# Mutating a minibinder against glycine cleavage system protein H

The target was glycine cleavage system protein H from Bombilactobacillus.

Target sequence: MADKTEEQYFWQEKLDNQHIRLGLNSAGQDEVGEVSFVDFPDDLKEVQAGDPIVSVEGAKSVTELESPIAGHVAKVNVDLLDHPEKINNDNHNDNWVIELY

Starting binder: SLPLSKAEKKELEKERAIAILFPIVVEMFEKMTGRPPSEEEKEEILKFMQEHGNQFLYFYKNLDNAVPAEQMEELMISVIRSVLEALQ

Folding the sequences together gives this model.
Amino acid sequence: MADKTEEQYFWQEKLDNQHIRLGLNSAGQDEVGEVSFVDFPDDLKEVQAGDPIVSVEGAKSVTELESPIAGHVAKVNVDLLDHPEKINNDNHNDNWVIELY
Amino acid sequence: SLPLSKAEKKELEKERAIAILFPIVVEMFEKMTGRPPSEEEKEEILKFMQEHGNQFLYFYKNLDNAVPAEQMEELMISVIRSVLEALQ
């Protein structure tokens, strides 16, 4: 079973303000499959590599995904809470999970 | 009484979050428009808040965390704008 803290499941994108966005790449999207529910840990302020950053529920499994890097949390993609299917889109403006600095 | 299922507990938490945050949205409506919302507008505020129920629950759970404060304000403004558009 692949380690869920590995960079292999996340794209990372540095924004103009030097913040880093994380989202699921195609390998991560394949790992979680069709998604019906997304949740974030309470009180996300700062994370270390390996800390949980998002929980994803599909028809048959719940997957807790862990950050590949450390950082301070600038924001999370709260739109996924009511539109969880967007996590599997190809558009990084839709499928991002967390923004760190 | 009978114990609530996990889904029923989640729905009650969303209802509670909306009820707690609703007065803040009403206050923001008044700031943006210069008047309190009508009873019809209050009903529409609740409707749009319910459409974003999981987001409002998340903000309610994290009220003492500064990180989501700007995101919560943006959502509340979006709800108010939706109400005004719906009732023009």
């Amino acid at each position: 079973m692949a380690d869920k803290t590995e960079e292999q499941y996340f794209w990372q994108e540095k924004l103009d303000n030097q913040h880093i966005r994380l989202g699921l790449n195609s390998a991560g999207q394949d790992e979680v499959g069709e998604v019906s529910f997304v949740d974030f840990p309470d009180d996300l302020k700062e994370v270390q590599a390996g800390d949980p950053i998002v929980s994803v529920e599909g028809a048959k499994s719940v997957t807790e995904l862990e950050s590949p890097i450390a950082g301070h949390v600038a924001k999370v993609n709260v739109d996924l809470l009511d539109h969880p299917e967007k996590i599997n889109n190809d558009n990084h403006n839709d499928n991002w999970v967390i923004e760190l600095y | 009484s009978l114990p609530l299922s996990k889904a029923e507990k989640k729905e009650l938490e969303k209802e509670r979050a909306i009820a707690i945050l609703f007065p803040i949205v009403v206050e923001m409506f008044e700031k943006m428009t210069g008047r309190p919302p009508s009873e019809e507008e209050k009903e529409e505020i609740l409707k749009f808040m319910q459409e974003h129920g999981n987001q409002f629950l998340y903000f309610y759970k994290n009220l003492d965390n500064a990180v989501p404060a700007e995101q919560m304000e943006e959502l509340m403004i979006s709800v108010i704008r939706s109400v005004l558009e719906a009732l023009q």

All structures and outcomes here came from computation, and no affinity was measured.

## K10I

It seemed from the prediction that K10I left affinity where it was. Binder K10, in helix 1, had rested against target F37, whereas isoleucine made no lasting contact. That contact appeared dispensable, and the starting design remained the baseline.

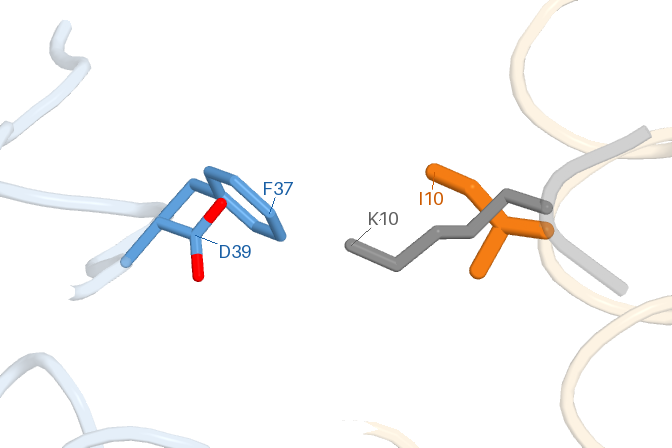
K10I near target F37 and D39, with the old side chain in gray, the new one in orange and target residues in blue. Here and below, any dashes link polar atoms that lie close in one sampled model; the text goes by what most predictions agree on, which may be fewer bonds.

## V67W

As far as predicted binding went, V67W was neutral. In helix 3, valine had touched target V73. The larger tryptophan also reached A74, K75 and V76 and hydrogen-bonded to the L44 backbone. Binder Y58 gained a backbone bond to target P41, but Y58 and Q55 each gave up some packing, perhaps cancelling the gains. The baseline stood.

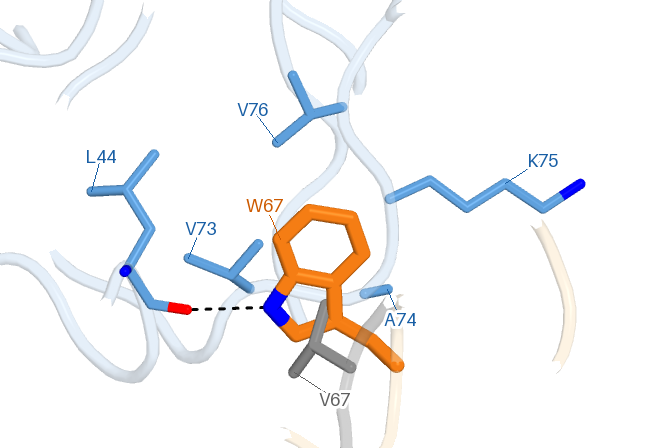
V67W beside target L44 and V73 through V76.

## Q71E

Mutant Q71E was classed as lowering predicted affinity and was dropped. Both side chains at this helix 3 position lay against target K75, but only glutamine hydrogen-bonded to the V76 backbone. An amide can donate a hydrogen bond and a charged carboxylate cannot, which may explain why even a nearby lysine did not favor glutamate.

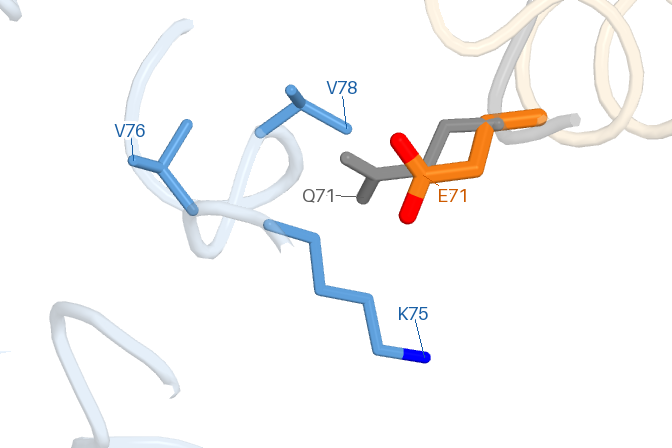
Q71E with target K75, V76 and V78.

## N62I

N62I appeared to weaken modelled binding and was set aside. The helix 2 asparagine had hydrogen-bonded to the backbone of target D43, while isoleucine merely leaned on D42. A hydrocarbon side chain was probably a poor partner for this acidic loop.

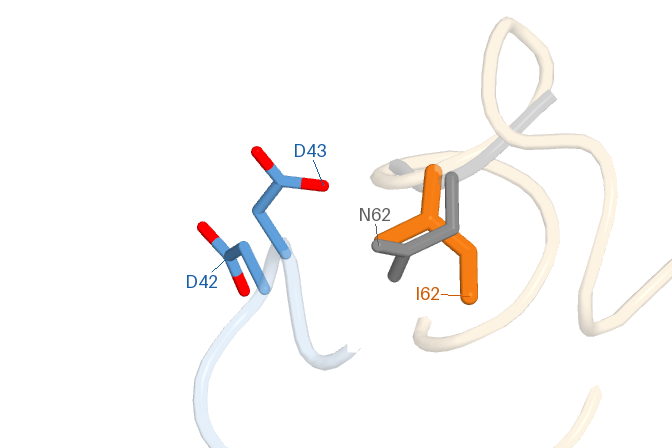
N62I facing target D42 and D43.

## N54K and N62K

For predicted binding, N54K with N62K was detrimental, so the baseline held. In helix 2, binder K54 kept a main-chain bond to target D82 but lost asparagine's side-chain bonds to D82 and the L81 backbone. Binder K62 lost the bond to target D43 and only grazed the loop. Neither lysine formed a salt bridge despite the acidic surroundings, and their separate costs were unknown.

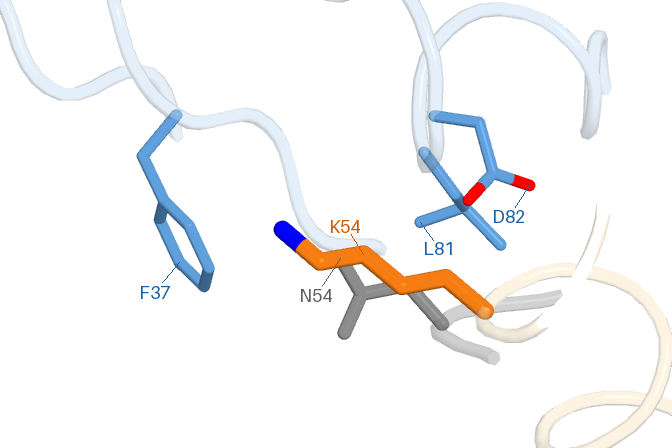
N54K with target F37, L81 and D82.

## H52N

Mutant H52N was rated as enhancing predicted affinity and became the baseline. Histidine and asparagine alike only brushed target D82 from helix 2, though binder Q55 now packed against that aspartate. The smaller residue may have helped its neighbors settle, but its own contacts did not explain the gain.

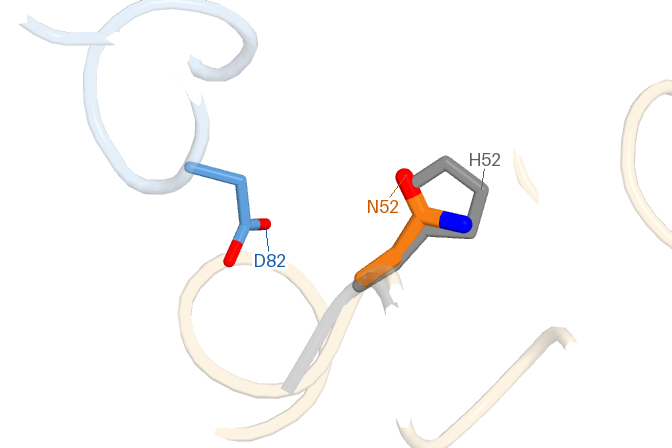
H52N near target D82.

## M32V

M32V seemed to leave computed affinity unchanged and was not kept. Neither residue at this helix 1 position held a contact with the target. Binder Y58 picked up packing against target F40, without evident benefit.

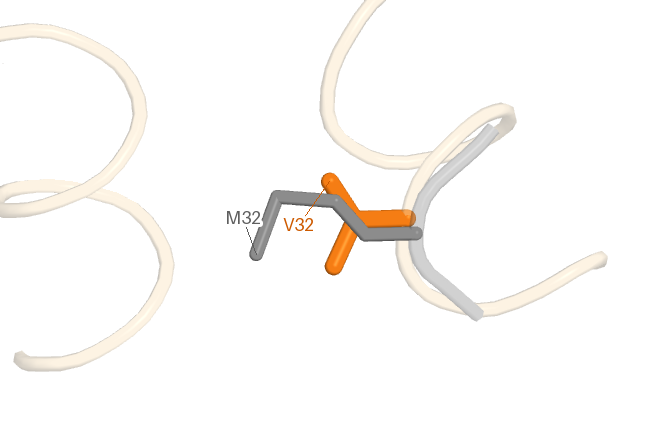
M32V, with no target residue close enough to draw.

## N54L and V67D

Where predicted binding was concerned, N54L with V67D was severely detrimental and was discarded. Binder L54 packed on target L81 and D82 but could not make asparagine's side-chain hydrogen bonds. Binder D67 lost touch with target V73, an unpromising neighbor for a charge. The bond from binder N62 to target D43 also vanished, and a new salt bridge from binder K10 to target D39 did not compensate. Neither mutation could be blamed alone.

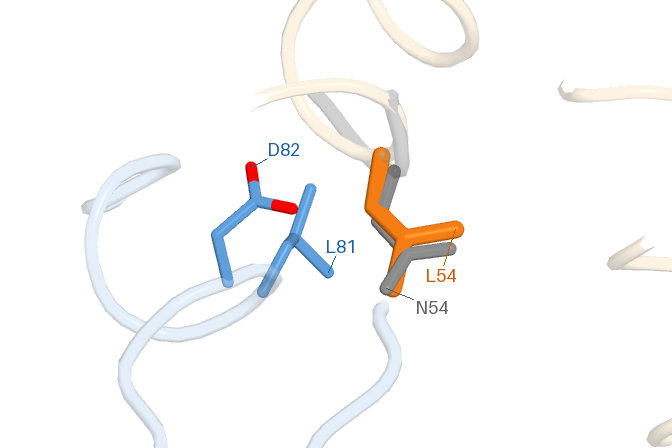
N54L against target L81 and D82.

## E51D and Q55S

The E51D and Q55S mutant was scored as lowering predicted affinity and was not adopted. In helix 2, position 51 hardly reached target D82 with either acid. Binder S55 kept glutamine's hydrogen bonds to D82 and added one to the target V78 backbone, but no longer packed on L81 or D82. Serine may have been too short to cover this patch.

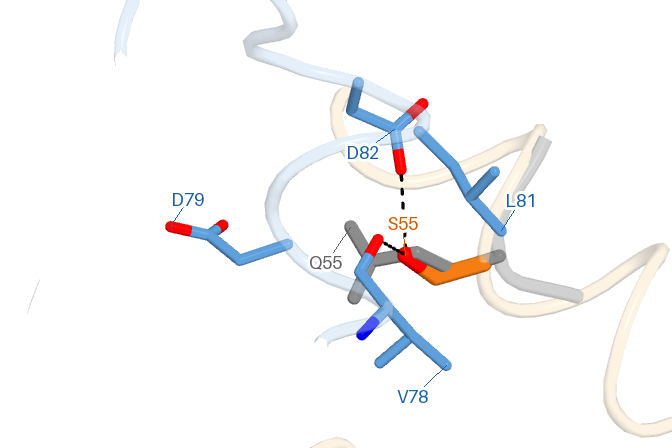
Q55S with target V78, D79, L81 and D82.

## E51D

On its own, E51D appeared to leave predicted affinity where it was, and the baseline stayed. The shorter acid still only skimmed target D82. This pointed to Q55S as the likely cause of the preceding loss.

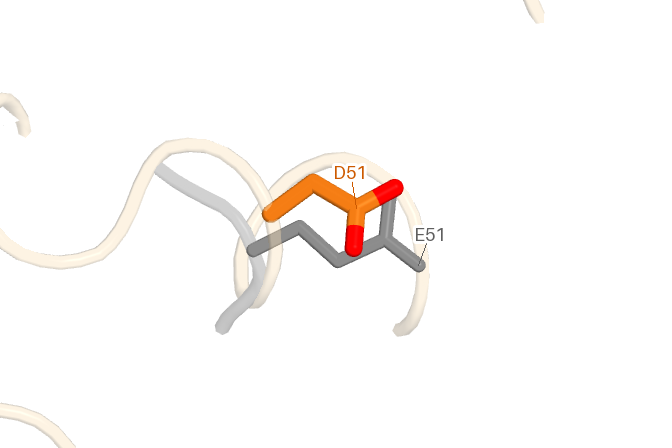
E51D, with no target residue near enough to show.

## P37A and G53S

In terms of modelled binding, P37A with G53S was detrimental and was left behind. Binder position 37, in a loop, had no stable target contact before or after. In helix 2, S53 made a main-chain bond to target D82, which glycine had only grazed. Binder N65 gained a bond to target D43, while packing on L81 and K45 was lost. These shifts gave no clear explanation, although removing proline could have loosened the binder's loop.

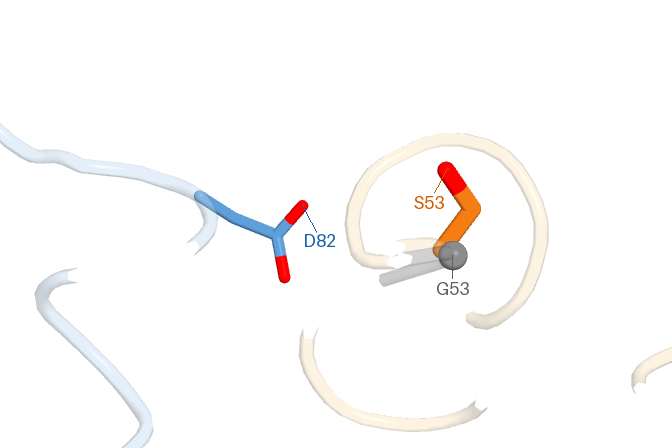
G53S beside target D82.

## P68M

Mutant P68M was classed as raising predicted affinity and joined H52N in the baseline. Proline had made no persistent contact from helix 3, whereas methionine reached target V76. Binder Y58 left V76, packed on target F40 and bonded to the P41 backbone, while binder Q55 traded L81 for D79. The long, nonpolar methionine plausibly helped by covering the valine.

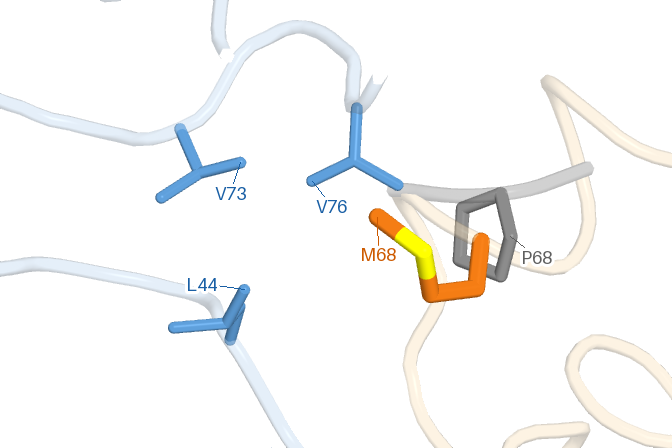
P68M with target L44, V73 and V76.

## N65R

N65R seemed to leave predicted affinity far lower and was rejected. In this binder loop, arginine kept asparagine's bond to the target L44 backbone and its packing on K45, and added a bond to the V73 backbone. However, binder D64 came near the like-charged target D43 while pairing with K45, and binder E74 lost its salt bridge to target K75. The bulkier residue may have disturbed the surrounding fit.

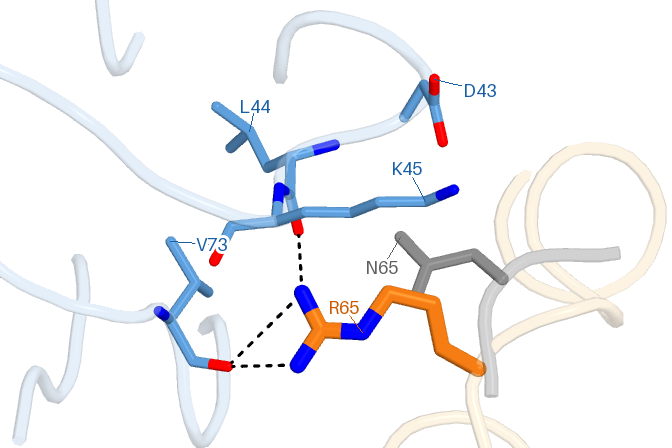
N65R among target D43, L44, K45 and V73.

## Q55R

As far as computed binding went, Q55R was detrimental, and the baseline was retained. Arginine formed salt bridges from helix 2 to target D79 and D82 and packed on L81, in place of glutamine's side-chain hydrogen bond to D82. The contacts did not account for the decline, though exposed salt bridges often repay little of the cost of displacing water.

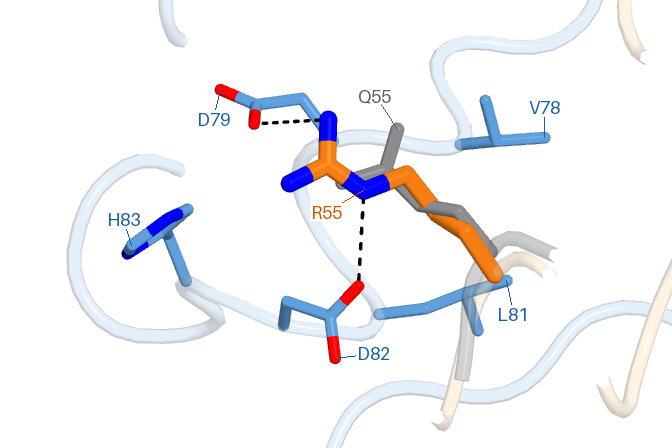
Q55R with target V78, D79, L81, D82 and H83.

## Q55R and F59L

The Q55R and F59L mutant was rated as preserving predicted affinity and did not replace the baseline. Binder R55 again paired with target D79 and D82, and L59, a helical turn away, packed on target V78 as phenylalanine had. Since Q55R alone had cost something, leucine seemed to offset it.

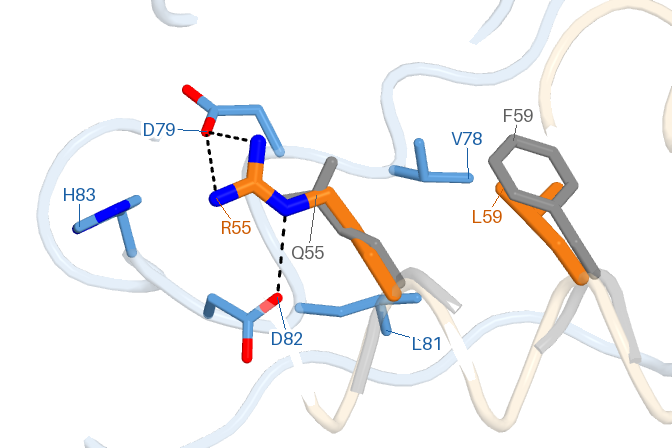
Q55R and F59L near target V78, D79, L81, D82 and H83.

## K61I and N65Y

Together, K61I and N65Y appeared to reduce predicted affinity and were dropped. At the end of helix 2, isoleucine pressed on target D42, which lysine had scarcely met. Binder Y65 bonded to target D43 and packed on D43 and K45, but lost the L44 backbone bond. Either nonpolar bulk beside an aspartate or a crowded position 65 could have been responsible.

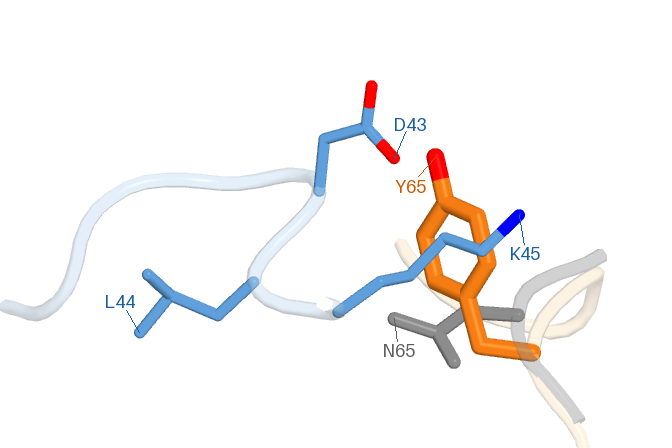
N65Y with target D43, L44 and K45.

## G53S

For modelled binding, G53S alone was neutral and was not carried forward. Like glycine, serine stayed at the fringe of target D82. This cast suspicion on P37A in the earlier pair, although the baseline had since changed.

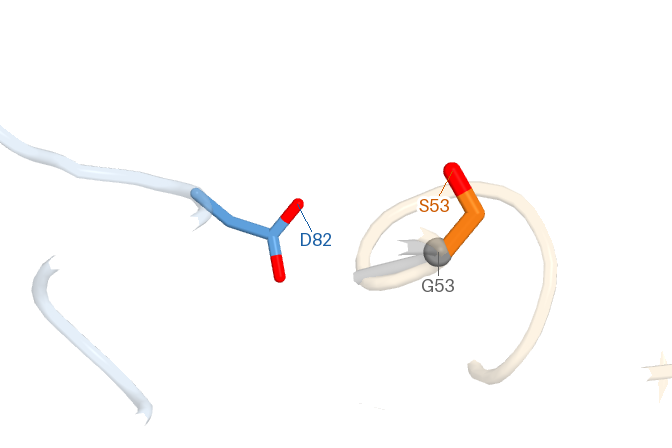
G53S near target D82.

## K10I and F59L

The K10I and F59L mutant was classed as enhancing predicted affinity and became the baseline. Binder I10 gave up lysine's faint contact with target F37, and L59 kept the packing on target V78. Binder N65 gained a bond to target D43, while binder V67 lost contact with target A74. K10I had been neutral earlier and F59L had seemed to offset Q55R, making leucine the likelier contributor. It was never tested alone, however, and the contacts showed no obvious reason for its advantage.

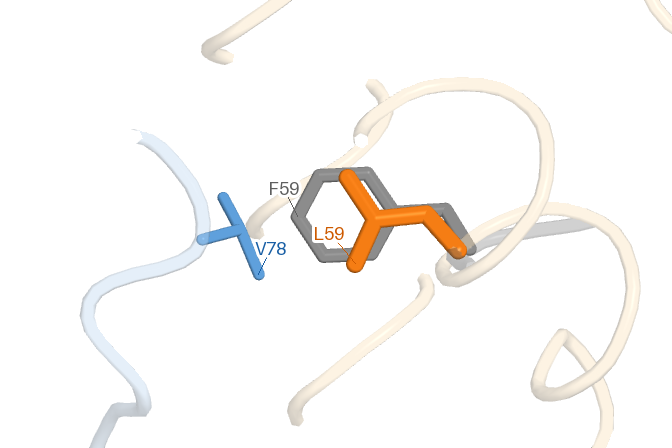
F59L against target V78.

## The final design and the target's preferences

The best design carried K10I, H52N, F59L and P68M. It was predicted to bind far better than the start, with a confidently modelled interface.

Final binder: SLPLSKAEKIELEKERAIAILFPIVVEMFEKMTGRPPSEEEKEEILKFMQENGNQFLYLYKNLDNAVMAEQMEELMISVIRSVLEALQ

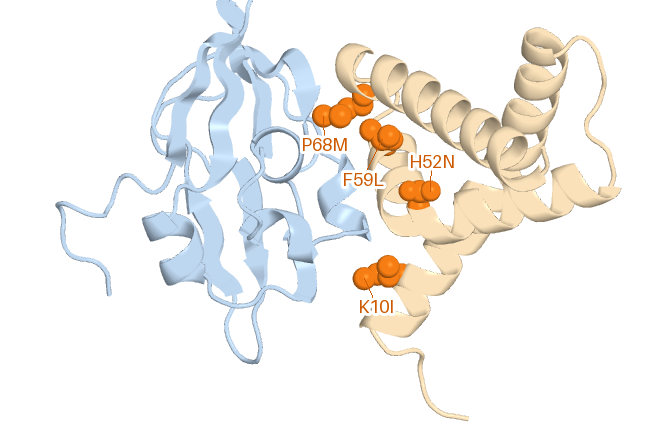
The final complex, with the target in pale blue, the binder in pale orange and the mutated side chains as orange spheres.

The predictions favored neutral amides at the binder's polar anchors: N54 and Q55 at target L81 and D82, N62 and N65 along the D42 to K45 loop, and Q71 at the V76 backbone. Every mutant that replaced one of these fared worse, except when F59L accompanied Q55R.

Between the anchors, the models favored nonpolar cover, with binder Y58 on target F40, V78 and L81, leucine at 59 on V78, and methionine at 68, which reached V76 when introduced. Binder E74 supplied a salt bridge to target K75, and asparagine was preferred to histidine at the peripheral position 52.

The predictions argued against swapping an anchoring amide for a charge just because an opposite charge lay nearby, enlarging position 65, or shortening position 55. Extra contacts alone did not ensure better predicted binding.